The target is the mitochondrial protein preY. Its binding site runs from an N-terminal helix across neighbouring loops to a short helical turn, mixing nonpolar side chains with charged groups and exposed backbone.

Target sequence: MKTDLLDIIACPVCKGPLTLHGDSVAPDDAPDAGEVLTGTLTCSECNERYPIAEGIPNLLPPDMRDAEAGAGR

Starting design, a 93-residue minibinder: SKLEKFFVESILFEIEALAEKDEKKEGSLKKGYDILIEFAIDLYKEIEKNNKNLSKVSRQFFKLIFRMILSAKRRGNDLDVVYDILKMFYERL

All structures and binding outcomes here are computed, not measured. Each mutant is built on and compared with the current lead, initially the starting design. Substitutions always refer to the binder.

## Mutant 1

How does V57N/R67L alter the way the binder recognises the target? Predicted recognition worsens sharply, and no reliable complex emerges. Both positions lie in helix 3. Val57 rested against target Lys2, Asp4 and Leu5, while Arg67 paired with target Glu54 and hydrogen-bonded to the backbone of Ala53 and Ile56. Leucine cannot supply those polar bonds, a plausible cost, though asparagine may also contribute.

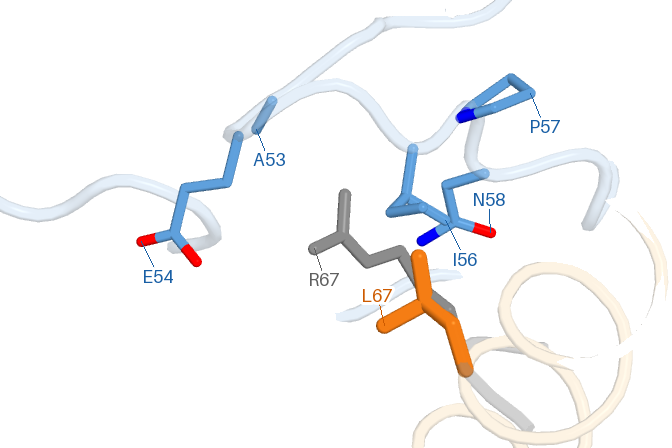
R67L beside target Ala53, Glu54, Ile56 and Asn58, with the old side chain gray, the new one orange and target residues blue. Here and below, any dashes link polar atoms that lie close in one sampled model; the discussion ignores those that don't recur across predictions.

## Mutant 2

What is the verdict on I41K/R75G/L93Q? It is predicted to be detrimental. Arg75 in helix 3 bonded to the backbone of target Asp63 and lay against Met64 and Arg65; glycine keeps none of this. Position 41 stays off the interface and position 93 still only grazes target Ile8, so losing arginine is the most visible explanation.

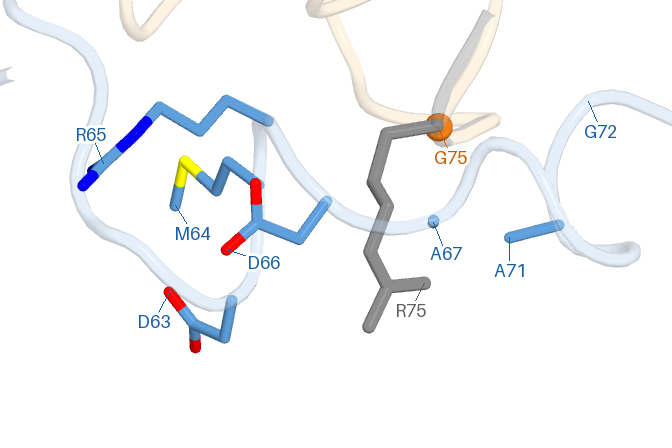
R75G near target Asp63, Met64, Arg65 and Asp66.

## Mutant 3

Is K63W/N77I/M88F beneficial, detrimental or neutral? Strongly detrimental in the prediction, which leaves the binding mode uncertain. Binder Lys63 touched target Ile56, the loop residue Asn77 bonded to the target's Met64 backbone, and Met88 in helix 4 met target Ala10, Pro12 and Lys15. Isoleucine cannot make that side-chain bond, and the two aromatics may crowd the surface.

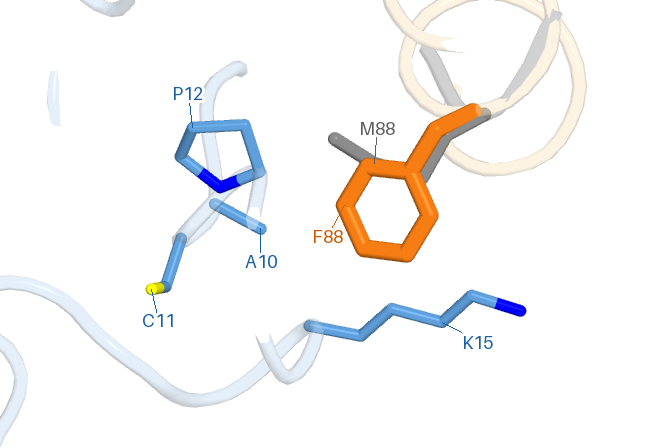
M88F laid onto the earlier design's pose, beside target Ala10, Cys11, Pro12 and Lys15.

## Mutant 4

Does V81M/M88L/F89Y confer improved recognition of the target? No, predicted recognition falls steeply, with no dependable placement of the binder. Along helix 4, Val81 touched target Met64, Met88 the Pro12 loop, and Phe89 target Ile9 and Leu59. The substitutions look conservative, and the old contacts do not reveal which causes trouble.

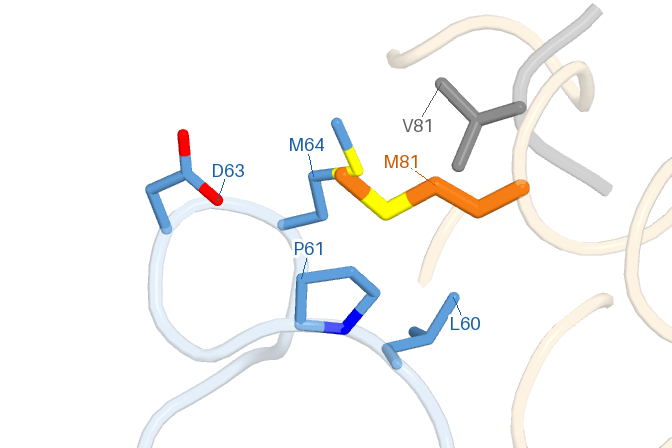
V81M laid onto the earlier design's pose, near target Leu60, Pro61, Asp63 and Met64.

## Mutant 5

What does A72V/R74I do to recognition? It is predicted to worsen greatly, and the complex is left unresolved. In helix 3, Ala72 sat against target Leu60 and Arg74 formed a salt bridge with target Asp66. Isoleucine removes that charge pair, while valine adds branching where space may be tight.

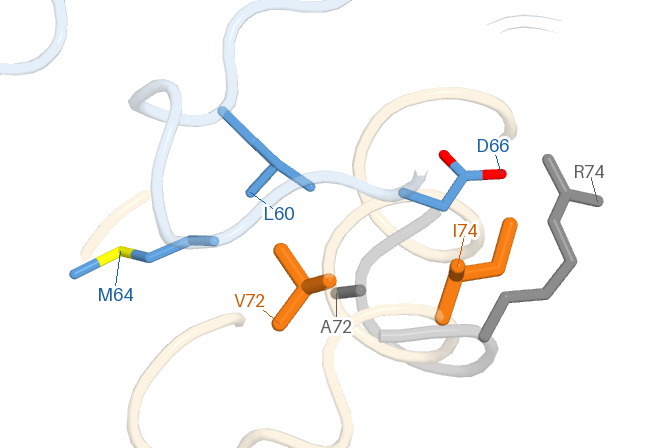
R74I and A72V laid onto the earlier design's pose, near target Leu60, Met64 and Asp66.

## Mutant 6

What is the verdict on E4L/F7Y/L64T? It is predicted to be beneficial, and becomes the current lead. In helix 1, Glu4 only brushed target Ile8, whereas leucine settles against it, a nonpolar match that may explain the gain. Binder Tyr7, like Phe7, makes no lasting contact. Thr64 in helix 3 keeps leucine's contacts with target Pro57 and Leu59 but gives up Ile9.

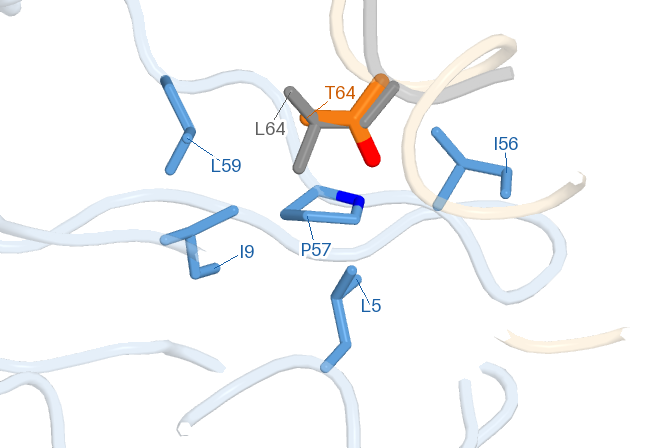
L64T among target Leu5, Ile9, Ile56, Pro57 and Leu59.

## Mutant 7

Which label fits V57T/V81K: beneficial, detrimental or neutral? Beneficial, by prediction, and both substitutions are carried forward. Binder position 57 shifts from target Lys2 and Asp4 to Asp4 and Leu5; threonine keeps valine's shape and adds a hydroxyl that may suit this partly polar edge. Lys81 still touches target Met64, and binder Ile85 gains Pro61 and Met64. However, binder Arg67 loses its salt bridge to Glu54, so the contacts only partly explain the gain.

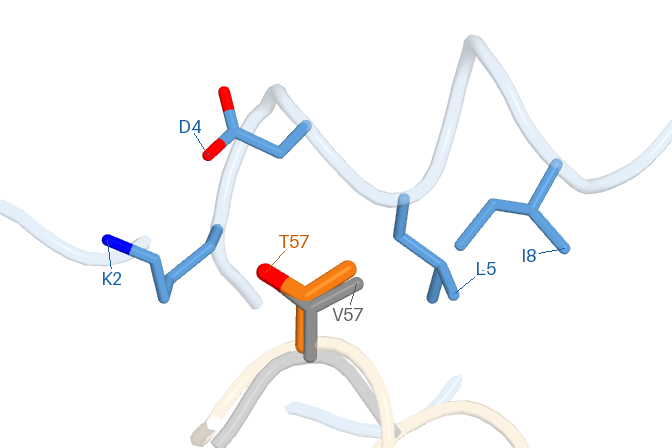
V57T beside target Lys2, Asp4, Leu5 and Ile8.

## Mutant 8

Does V82L/I85A/M88V improve recognition of the target? No, predicted recognition worsens. In helix 4, Ile85 spanned target Pro12, Pro61 and Met64, but alanine reaches only Met64. Position 82 stays marginal, Val88 keeps methionine's contacts with target Pro12 and Lys15, and binder Glu91 gains a salt bridge to Lys15. Lost nonpolar coverage at 85 is the likeliest cost.

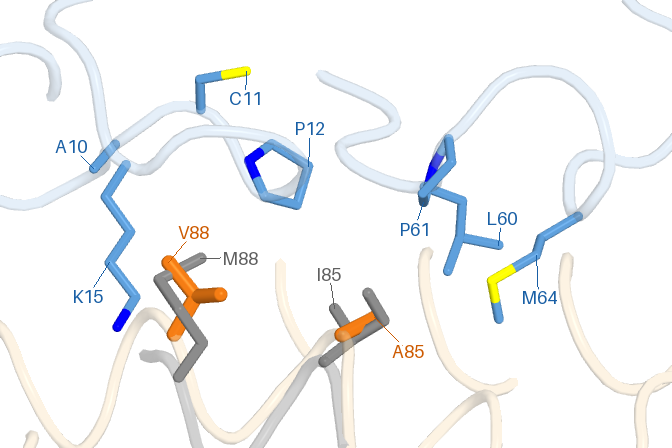
I85A and M88V near target Pro12, Lys15, Pro61 and Met64.

## Mutant 9

How does K56L/E91N/R92F change recognition? Predicted recognition worsens markedly. Lys56 in helix 3 paired with target Glu35, bonded to the Pro31 backbone and touched Lys2; leucine does none of this. In helix 4, position 91 has no stable contact before or after, and Phe92 touches target Ala10 as arginine did. Binder Leu4 also loses Ile8. Greasy residues may suit these edges poorly, but no single cause is isolated.

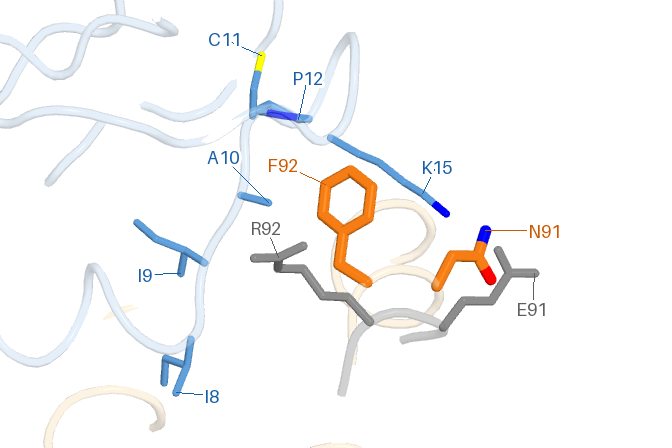
R92F and E91N near target Ile8, Ala10, Pro12 and Lys15.

## Mutant 10

What is the verdict on F61L/L93Q? It is predicted to be severely detrimental, yielding no trustworthy complex. Phe61 in helix 3 covered target Leu5, Ile8 and Ile9, while the terminal Leu93 hardly reached Ile8. Leucine at 61 probably fills this nonpolar patch less well than the ring.

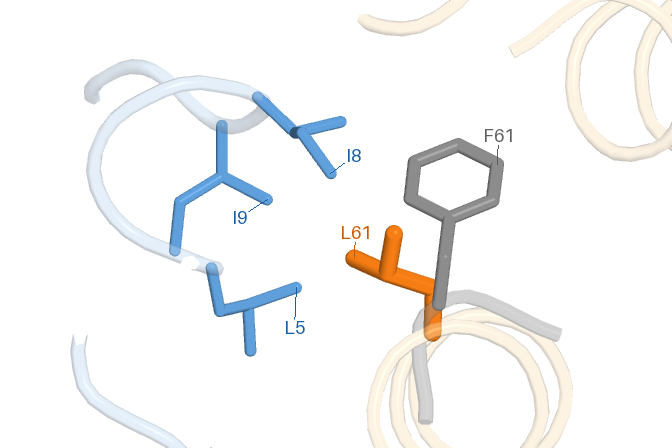
F61L against target Leu5, Ile8 and Ile9.

## Mutant 11

Is Q60H/M68Y/N77Q/K81R beneficial, detrimental or neutral? Highly detrimental as modelled, with the binder's position uncertain. In helix 3, Gln60 bonded to target Glu35 and the Lys2 backbone, and Met68 lay on target Leu59 and Leu60. Binder Asn77 and Lys81 both met target Met64. Rigid rings and longer side chains could upset any of these fits.

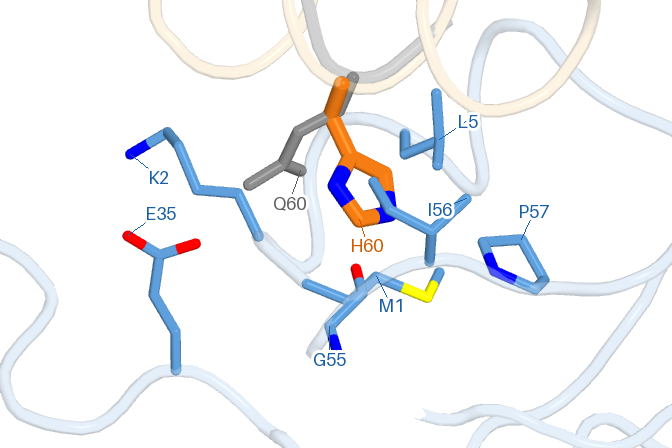
Q60H laid onto the earlier design's pose, near target Met1, Lys2, Glu35 and Ile56.

## Mutant 12

Does V82L/L93Q confer improved recognition? No, predicted recognition is essentially unaffected, and the current lead stays. Position 82 remains peripheral. Gln93 gains a hydrogen bond to the target's Ile8 backbone, but binder Leu4 loses Ile8 and Lys81 loses target Met64, perhaps cancelling it. This tolerance strengthens the suspicion against F61L in mutant 10 and I85A in mutant 8.

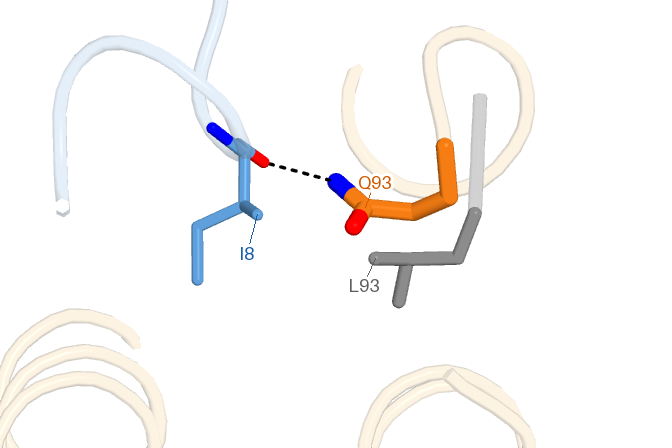
L93Q beside target Ile8.

## Mutant 13

How does N77E/F89Y alter recognition of the target? Predicted recognition worsens. Glu77 loses asparagine's contact and backbone bond with target Met64, which binder Ile85 also releases. Tyr89 keeps target Ile9 and Leu59, loses Pro12 and bonds to the Ala10 backbone. Glutamate cannot donate a hydrogen bond as asparagine does, which may explain the decline, though tyrosine is not cleared.

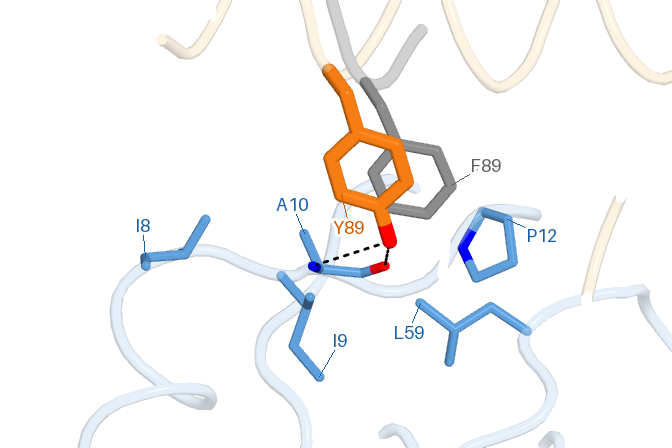
F89Y near target Ile9, Ala10, Pro12 and Leu59.

## Mutant 14

What is the verdict on A72T/N77R/F89Y/L93K? It is predicted to be very detrimental, and no convincing arrangement is found. Binder Ala72 and Leu93 barely reached the target, whereas Asn77 held target Met64 and Phe89 touched Ile9, Pro12 and Leu59. Every mutant replacing Asn77 has fared worse, suggesting that its short amide matters, although it never changes alone.

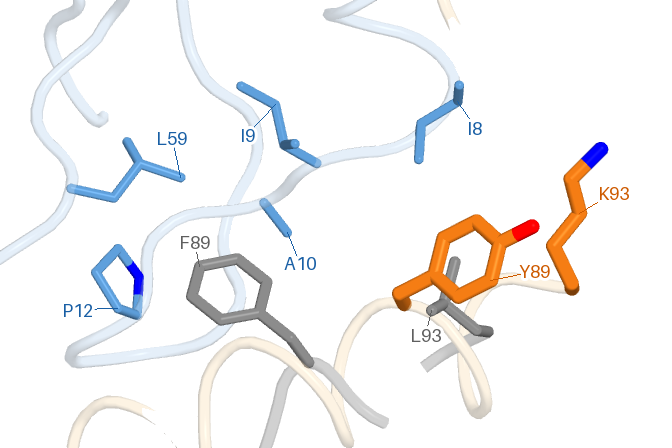
F89Y and L93K near target Ile8, Ile9, Ala10, Pro12 and Leu59.

## Mutant 15

Which label suits G27I/K56S/M88V/F89Q: beneficial, detrimental or neutral? Beneficial in the prediction, making this the current lead. Gln89 trades phenylalanine's nonpolar contacts for a bond to the target's Ala10 backbone. Tyrosine made that bond too, so it is unlikely to be the whole explanation. Val88 keeps target Pro12 and Lys15, and binder Glu91 again pairs with Lys15, perhaps because valine leaves room. The loop position 27 stays off the interface. Ser56 retains only target Lys2, so lysine's salt bridge to Glu35 appears dispensable.

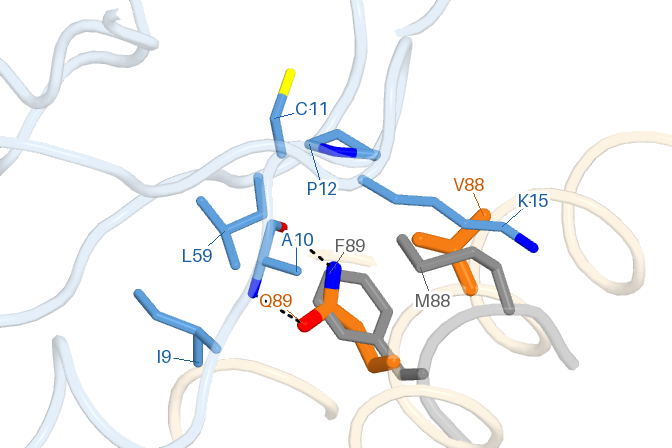
F89Q and M88V near target Ile9, Ala10, Pro12, Lys15 and Leu59.

## Mutant 16

Does F61M/T64W improve recognition of the target? No, predicted recognition worsens drastically. Binder Met61 keeps target Leu5 and Ile8 but loses Ile9. Trp64 touches target Pro57 and Leu59 just as threonine did, and its bulk may displace its neighbours. Binder Thr57 and Gln60 gain bonds to target Asp4, while Leu4 loses Ile8 and Ser56 loses Lys2. The new bonds apparently cannot offset the disturbed packing.

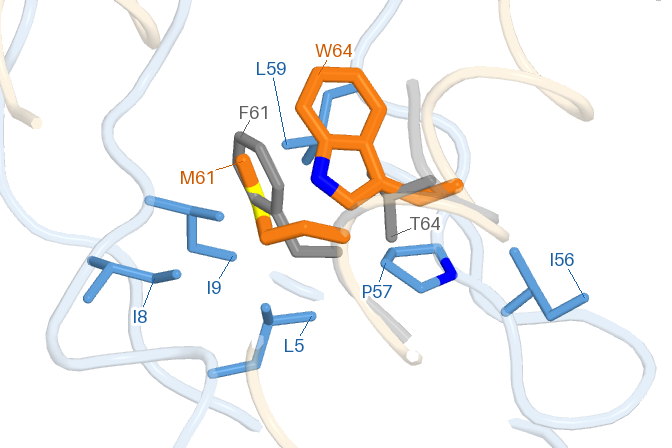
T64W and F61M among target Leu5, Ile8, Ile9, Pro57 and Leu59.

## What the target wants

The best design is mutant 15, which combines E4L/F7Y/G27I/K56S/V57T/L64T/V81K/M88V/F89Q. It has a confidently modelled interface and is predicted to bind far better than the starting design.

Final sequence: SKLLKFYVESILFEIEALAEKDEKKEISLKKGYDILIEFAIDLYKEIEKNNKNLSSTSRQFFKTIFRMILSAKRRGNDLDKVYDILKVQYERL

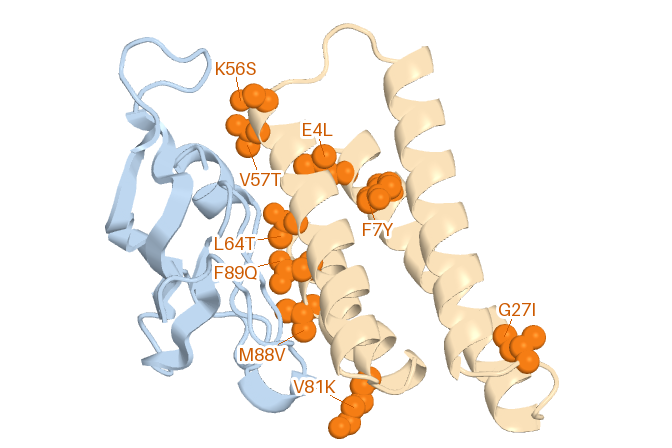
The whole final complex, with the target pale blue, the binder pale orange and side chains that differ from the start as orange spheres.

Because the substitutions came in groups, individual preferences remain inferences. The predictions favor a nonpolar centre: binder Phe61 over target Leu5, Ile8 and Ile9, Leu4 beside Ile8, Met68 on Leu59 and Leu60, and Ile85 across Pro12, Pro61 and Met64. Compact, branched side chains suit binder positions 57, 64 and 88.

Around this centre, they favor polar groups with definite partners. Binder Gln60 bonds to target Lys2 and Glu35, Ser71 to Asn58 and Asp66, and Arg67, Asn77 and Gln89 to exposed backbone. Binder Arg74 pairs with target Asp66 and Glu68, Glu91 pairs with Lys15, and the long Arg75 lies along Met64 and Arg65.

The predictions argue against shrinking Phe61 or Ile85, replacing Asn77, stripping the interface arginines, or putting bulky aromatics at binder positions 63, 64, 68 and 88.